# Designing a minibinder for an IclR helix-turn-helix protein

The target is an IclR helix-turn-helix domain-containing protein from unclassified Candidatus Kentron.

Target sequence: MSERNMALEKALGILDLLMDHFTEGLTPMEIAKATGMSPPAVTRAIHTLRDTGHAEQMPENGRWRASHELARKATYILQSLDTARRRTEESLARITRT

Starting binder: SEERRRLVKRMLKIVLFAAQAYKVYKEQGISPEEEKRFRAILGRAMDVLVRLYKEADDYDPDELRRYVRRFLEALR

The predicted pose of the binder on its target:
Amino acid sequence: MSERNMALEKALGILDLLMDHFTEGLTPMEIAKATGMSPPAVTRAIHTLRDTGHAEQMPENGRWRASHELARKATYILQSLDTARRRTEESLARITRT
Amino acid sequence: SEERRRLVKRMLKIVLFAAQAYKVYKEQGISPEEEKRFRAILGRAMDVLVRLYKEADDYDPDELRRYVRRFLEALR
């Protein structure tokens, strides 16, 4: 039986939501509606996510999204996996050319 | 298995997140070489995940179609 931290679960749920809506971002009210959280609870959670480098407020419209640091990590992971795939295919091609 | 299906779905969401990030980076300006590389990597990842998603006996074709549509819109 696992220990649950409800505040942490809610914050991670918001982070997942912000990643799903990275290009347009979300307002705190949209986040509250989607999560069922009160507006004050949403504000506390997104400020914590911001302060820990996981969310950012878009300067042009004030909407919130997952941070650019997280977005870079996602692209880096995909690039690393693609590099590993390519190296494996090149090794197999070398073996089969004989 | 349901565990493998969950993993594939999570990976689809990660690829969609990366595709959205690519769209933002493209709007901020990237070189043609960077654009080609990002599109190729994203396309290959999506192709693999679509194949894996379809391997489930009872996969949801409407859900998959929605993921692919969102992916293509992000790459536009």

Every structure and outcome here is a computed prediction, with nothing measured at the bench.

## The hydrophobic face and its acidic flanks

What happens with Phe17Ile and Arg37Thr? Phe17, on the binder's first helix, nestles among target Met19, Phe22, Ala66, Leu70, Ala71 and Ala74. Arg37, on its second helix, grazes target Gln79.

Result: Computed binding goes down, so the starting design remains the baseline. The mutant cannot be placed reliably on the target. Isoleucine may fill this broad hydrophobic patch less well than a ring, though either mutation could be responsible.

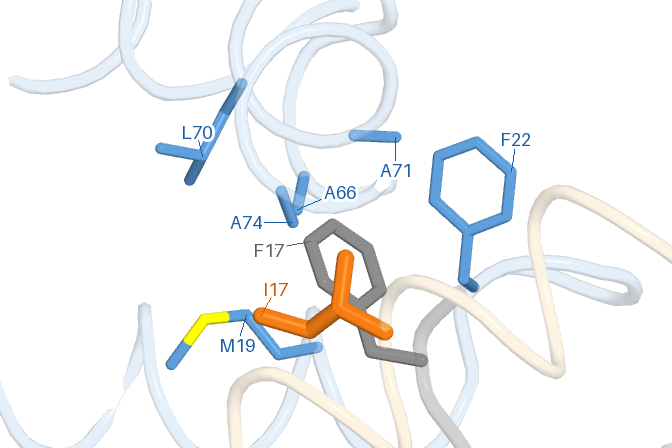
Phe17Ile beside target Met19, Phe22, Ala66, Leu70, Ala71 and Ala74, with the old side chain gray, the new one orange and target residues blue. These views use one predicted model apiece and draw its polar contacts as dashes; some don't hold up in repeat predictions, and the text doesn't count them.

What does Phe17Met do alone, putting a flexible chain where the ring meets that same patch?

Result: It is expected to hurt, and again no dependable binding arrangement emerges. Both replacements are hydrophobic, so the patch probably favors the size and flat shape of phenylalanine.

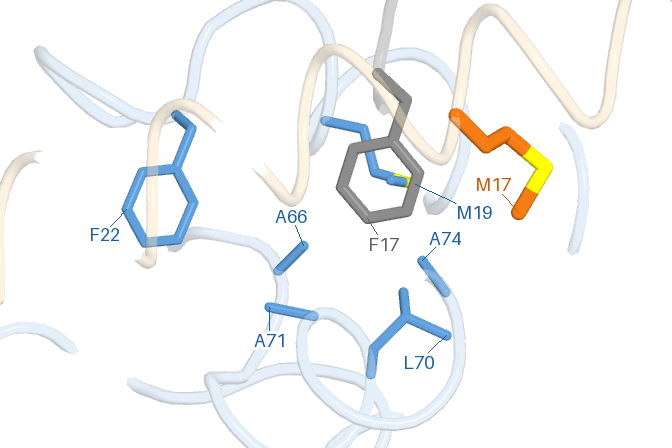
Phe17Met with target Met19, Phe22, Ala66, Leu70, Ala71 and Ala74.

How do Ile41Tyr and Arg44Met fare on the binder's second helix? Ile41 rests against target Leu78, Gln79 and Asp82, while Arg44 forms a salt bridge with Asp82 near the target's positively charged Arg85.

Result: The design ranks lower, and its placement is uncertain. Methionine cannot keep the salt bridge and tyrosine may be too bulky, but the two effects cannot be separated.

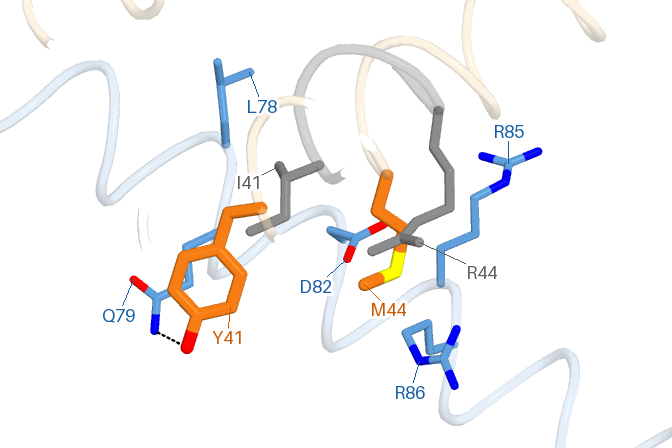
Ile41Tyr and Arg44Met with target Leu78, Gln79, Asp82, Arg85 and Arg86.

What about Lys13Phe with Phe38Leu? On the first helix, Lys13 makes salt bridges to target Asp16 and Asp20. On the second, Phe38 brushes target Gln79.

Result: The predicted effect is positive, and this becomes the baseline. Phe13 lies against target Asp16, Met19 and Asp20, and Leu38 just reaches target Thr75. Binder Arg10 and Arg70 now form salt bridges with Asp16 and Asp20 respectively, while binder Tyr25 loses a hydrogen bond to the backbone of target Arg72. The pair may succeed by adding packing while the arginines take over the lysine's charge pairing.

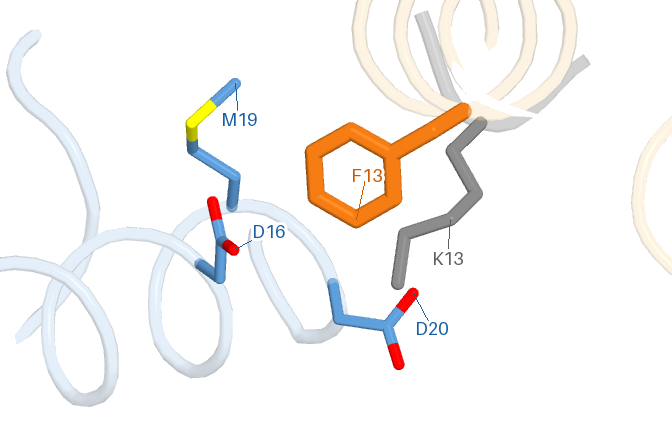
Lys13Phe with target Asp16, Met19 and Asp20.

What follows from Arg44Leu and Arg70Phe? Arg44 pairs with target Asp82, close to Arg85 and Arg86. Arg70, on the binder's third helix, holds target Asp20 through a salt bridge and a backbone hydrogen bond.

Result: Computed binding drops sharply, leaving no trustworthy model of the complex. Neither replacement can form a salt bridge, which probably costs more than any relief from the target's nearby positive charges.

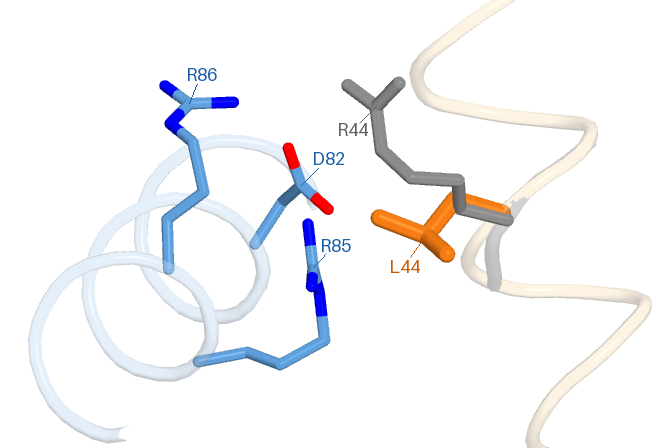
Arg44Leu, overlaid on the earlier design's pose, with target Asp82, Arg85 and Arg86.

## Around target Thr23 and Leu81

Does Val48Ile make a difference? Val48, on the binder's second helix, has no consistent contact with the target.

Result: The ranking is essentially unchanged, and valine stays. Ile48 just reaches target Arg85, apparently too lightly to matter.

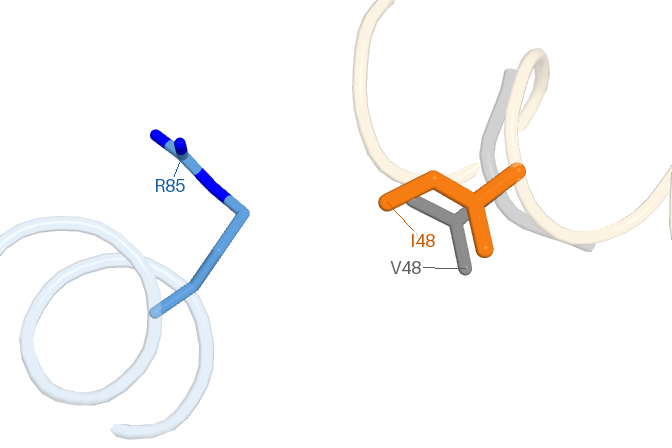
Val48Ile with target Arg85.

How does Ala74Phe turn out? The binder's Ala74 sits on its third helix, also without a steady partner on the target.

Result: The mutation is computed to be favorable and joins the baseline. Phe74 settles against target Thr23, probably spanning a gap that alanine leaves open.

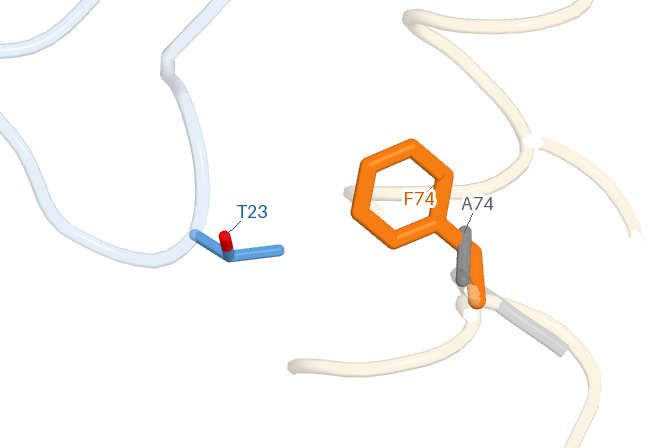
Binder Ala74Phe with target Thr23.

What do Phe13Trp and Ala21Asn do on the first helix? Phe13 covers target Asp16, Met19 and Asp20, and Ala21 sits against target Phe22.

Result: The design ranks far lower and has no reliable placement. Tryptophan may be too large for its site, or asparagine too large and polar to sit against the target's ring.

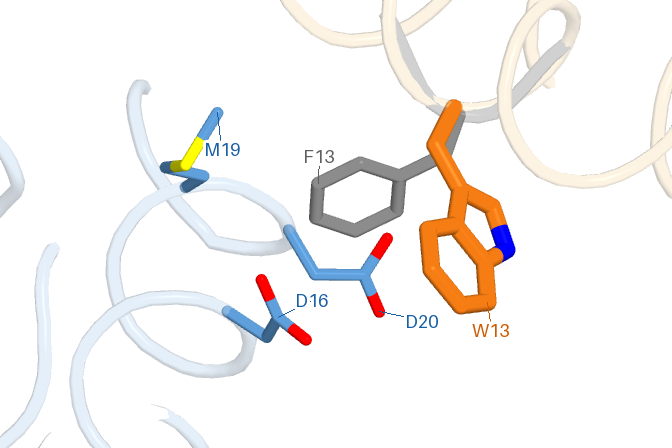
Phe13Trp, overlaid on the earlier design's pose, with target Asp16, Met19 and Asp20.

And Phe13Tyr with Arg70Met? Both existing residues meet target Asp20, Phe13 by packing and Arg70 through polar bonds.

Result: The predicted effect is strongly negative, with the binder's position unresolved. Both designs that replace Arg70 fare badly, hinting that it matters, but each carries another mutation. Here the tyrosine hydroxyl could also be at fault.

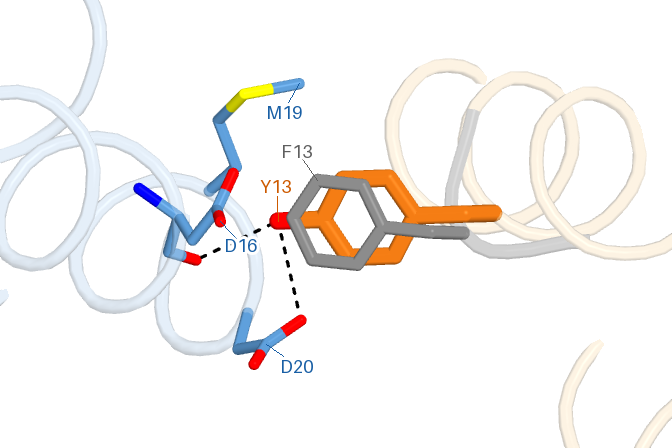
Phe13Tyr with target Asp16, Met19 and Asp20.

What comes of Met11Leu? Met11, on the binder's first helix, only skims target Leu81.

Result: Computed binding goes up, and Leu11 is kept, although it too only skims Leu81. Binder Ile14 gains packing against target Leu78 and binder Arg37 a hydrogen bond to target Gln79, while binder Lys23 leaves target Thr23. The benefit may be indirect, through how the helices settle.

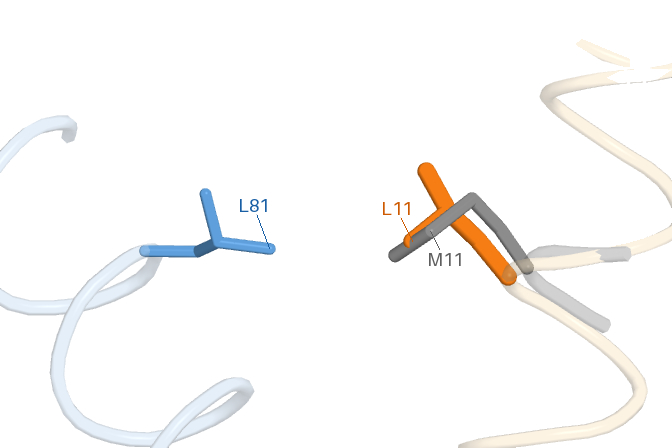
Met11Leu with target Leu81.

## The target helix around Leu78

Does the branching of the side chain matter in Ile14Leu? Ile14, on the binder's first helix, contacts target Ala74 and Leu78.

Result: The predicted effect is neutral, so Ile14 stays. Leu14 keeps both partners and adds target Ile77, a reminder that an extra contact need not improve a design.

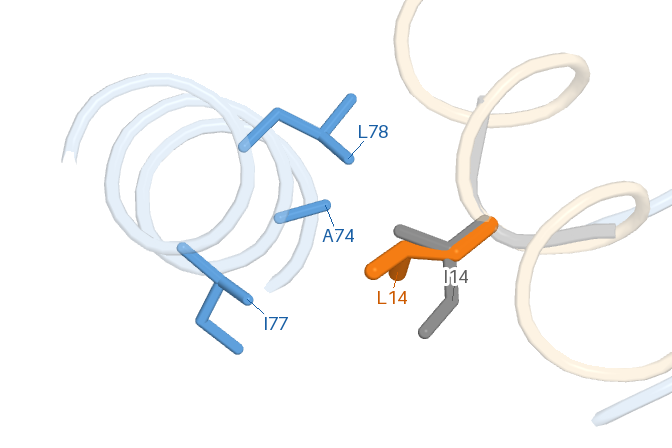
Ile14Leu with target Ala74, Ile77 and Leu78.

What if Ile41Leu is combined with Val48Ile? In this baseline, Ile41 lies against target Leu78 and Gln79, and Val48 grazes target Arg85.

Result: The pair is expected to help, and both mutations carry forward. Leu41 keeps the same partners, while Ile48 packs against target Leu81 and Arg85. Binder Ala45 and Leu49 now meet target Leu78 and Leu81 respectively, though binder Arg37 loses its hydrogen bond. The second helix seems to fit more snugly. Because Val48Ile alone is neutral on an earlier baseline, the gain probably needs Leu41, alone or in combination.

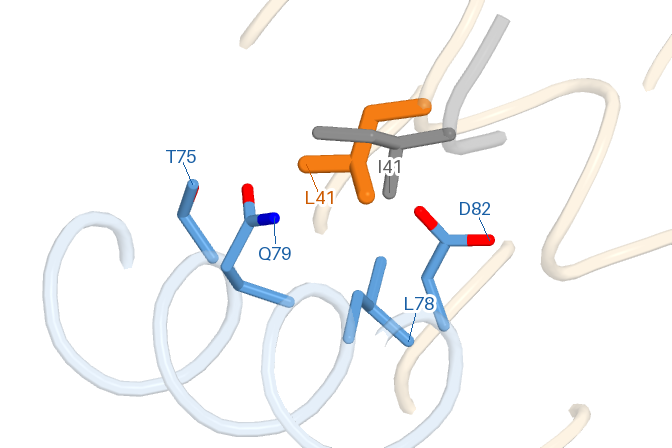
Ile41Leu with target Thr75, Leu78, Gln79 and Asp82.

## Target Phe22 and its surroundings

What is the effect of Gln28Ile? Gln28, late in the binder's first helix, makes glancing contact with target Arg65.

Result: It is computed to be unfavorable. Ile28 has no lasting target contact, and losing so faint a touch explains little. A polar residue may simply suit this edge better.

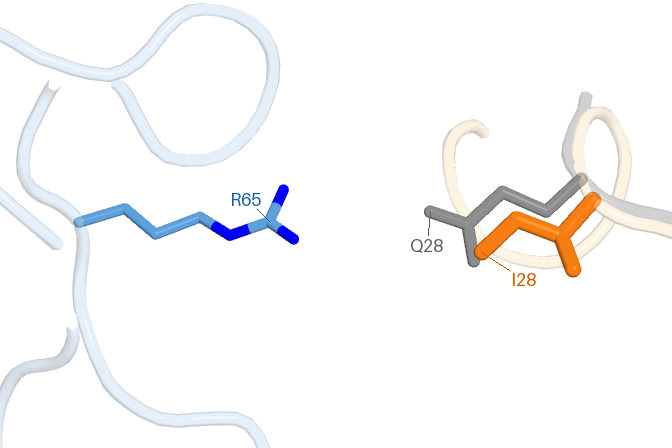
Gln28Ile with target Arg65.

How do Val15Ala and Gln20Glu fare on the first helix? Val15 touches target Leu78. Gln20 rests on target Phe22 and Thr23 and hydrogen-bonds to the target backbone at Met19, Asp20, Phe22 and Thr23.

Result: The design ranks higher and becomes the baseline. Ala15 still meets Leu78. Glu20 keeps the packing and backbone bonds at Phe22 and Thr23, loses those to Met19 and Asp20, and adds a bond to the Thr23 side chain, despite the like charge of target Glu24 nearby. Binder Ile14 loses contact with target Leu78, as does binder Phe74 with target Thr23. These mixed changes do not reveal which mutation helps.

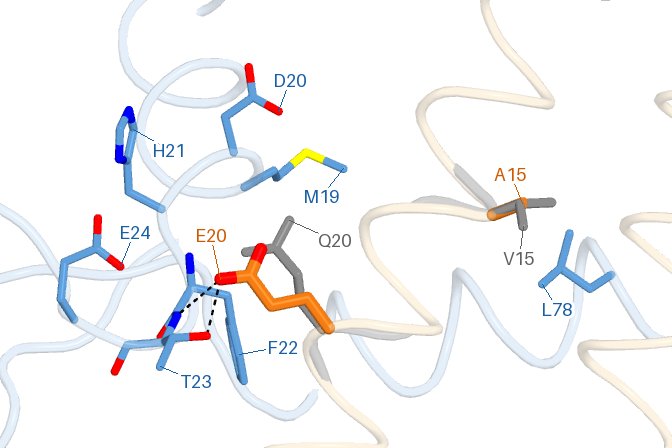
Gln20Glu and Val15Ala with target Met19, Asp20, His21, Phe22, Thr23, Glu24 and Leu78.

What does Ala21Met do? Binder Ala21 presents only a methyl group to target Phe22.

Result: It is expected to hurt a great deal, and no credible complex emerges. Together with the earlier asparagine design, this suggests there is room only for a small side chain.

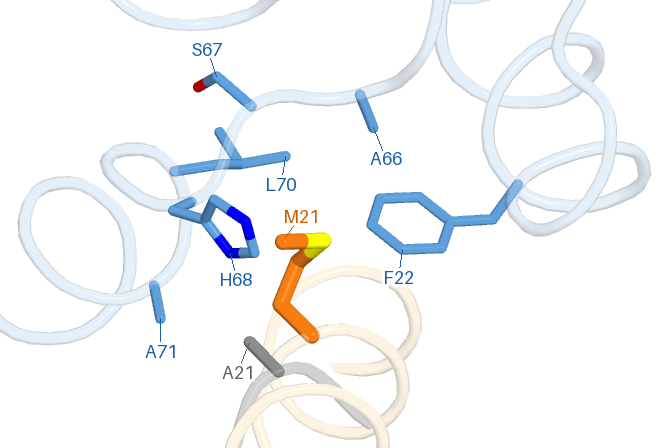
Ala21Met with target Phe22, Ala66, Ser67, His68, Leu70 and Ala71.

What happens when Glu20Gln restores the original amide? Binder Glu20 currently packs and hydrogen-bonds at target Phe22 and Thr23.

Result: Computed binding holds about level, and Glu20 stays. Gln20 regains backbone bonds to target Met19 and Asp20 but gives up the Thr23 side-chain bond, and binder Phe74 returns to target Thr23. Since either residue serves, Val15Ala is the likelier source of that pair's gain.

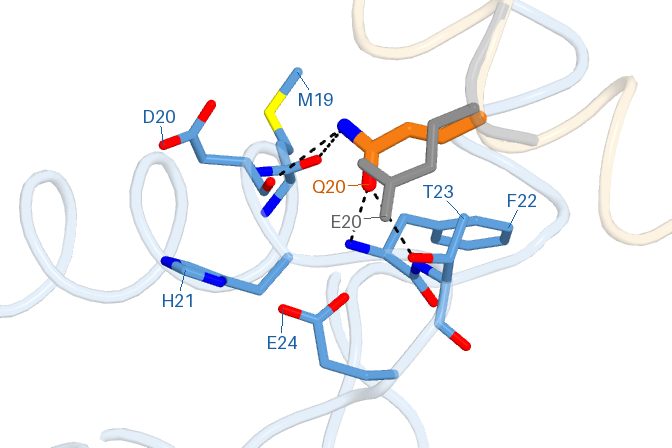
Glu20Gln with target Met19, Asp20, His21, Phe22, Thr23 and Glu24.

## From target Ala74 to Arg85

How does Ile14Leu behave alongside Lys26Arg? Ile14 now rests on target Ala74, while Lys26, further along the first helix, has no regular target partner.

Result: The predicted effect is negative. Leu14 shifts to target Ile77, Arg26 finds no steady contact, and binder Leu41 loses target Leu78. Leucine is tolerated at position 14 in an earlier baseline, so the cost may reflect its changed surroundings or Arg26.

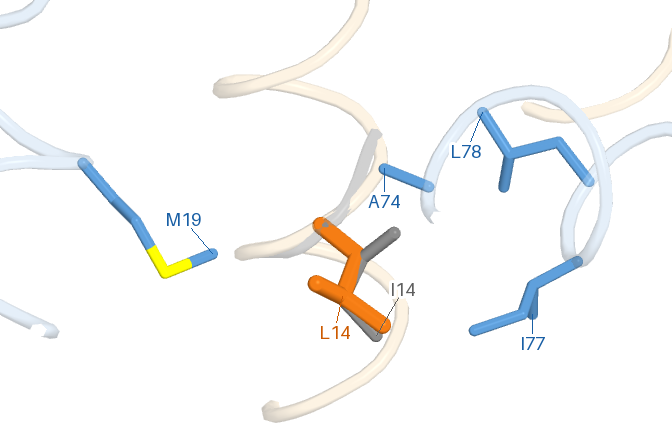
Ile14Leu with target Met19, Ala74, Ile77 and Leu78.

What about the charge reversal Arg51Glu? Arg51, on the binder's second helix, makes no persistent target contact.

Result: The design ranks about the same and is not adopted. Glu51 forms a salt bridge with target Arg85, but binder Arg44 now sits near target Arg86 instead of Arg85. The repulsion may merely move, and a peripheral salt bridge often adds little in water.

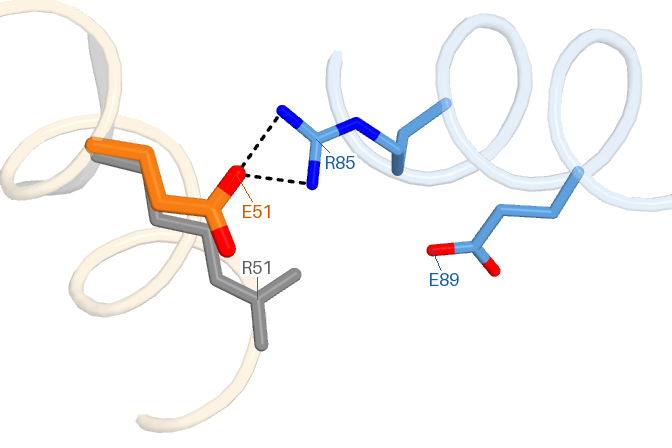
Arg51Glu with target Arg85 and Glu89.

What does Ile14Leu do with Leu38Lys? Ile14 contacts target Ala74, and Leu38, on the second helix, now has no stable target contact.

Result: Computed binding goes down steeply. Leu14 only brushes target Ala74, Lys38 gains no steady partner, and binder Leu41 again loses target Leu78. The drop exceeds that of the Lys26Arg pairing, so a charge at position 38 may disturb the binder's own packing.

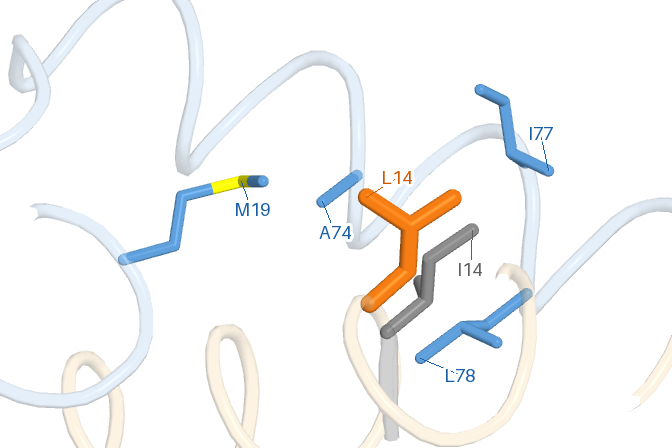
Ile14Leu with target Met19, Ala74, Ile77 and Leu78.

## The whole interface

The best design carries Met11Leu, Lys13Phe, Val15Ala, Gln20Glu, Phe38Leu, Ile41Leu, Val48Ile and Ala74Phe. It ranks far higher than the start, and its interface is predicted with confidence.

Final binder: SEERRRLVKRLLFIALFAAEAYKVYKEQGISPEEEKRLRALLGRAMDILVRLYKEADDYDPDELRRYVRRFLEFLR

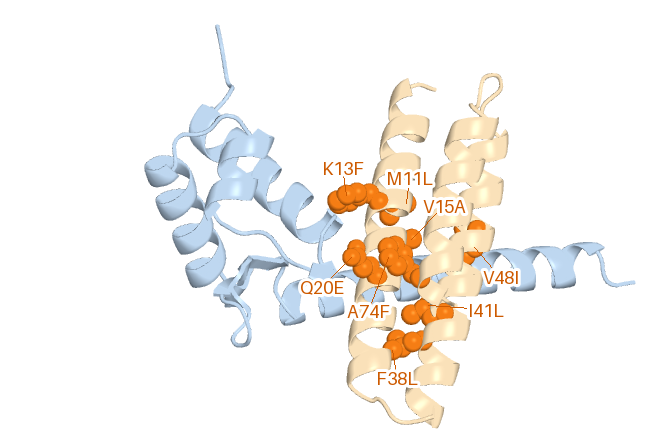
The final complex, with the target pale blue, the binder pale orange and side chains that differ from the start as orange spheres.

The predictions favor a hydrophobic center on the binder's first helix: Phe17 in the patch formed by target Met19, Phe22 and their neighbors, Phe13 beside Met19, and small alanines at binder positions 15 and 21. Binder Val24 and Tyr25 also enclose target Phe22, while either glutamate or glutamine at position 20 bonds to the nearby target backbone. On the second helix, Leu41, Ala45, Ile48 and Leu49 offer an aliphatic surface to target Leu78 and Leu81.

At the flanks, the favored design pairs binder Arg10 with target Asp16 and binder Arg44 with target Asp82. Binder Leu11 and Phe74 are each computed to help when introduced, and Arg70 looks worth keeping, although none of them makes a firm contact in the final model.

The predictions argue against swapping the Phe17 ring for an aliphatic chain, enlarging Ala21 or putting isoleucine at position 28. More tentatively, since the evidence comes from paired mutations, they also disfavor neutralizing Arg44 or Arg70, enlarging Phe13 and placing lysine at position 38.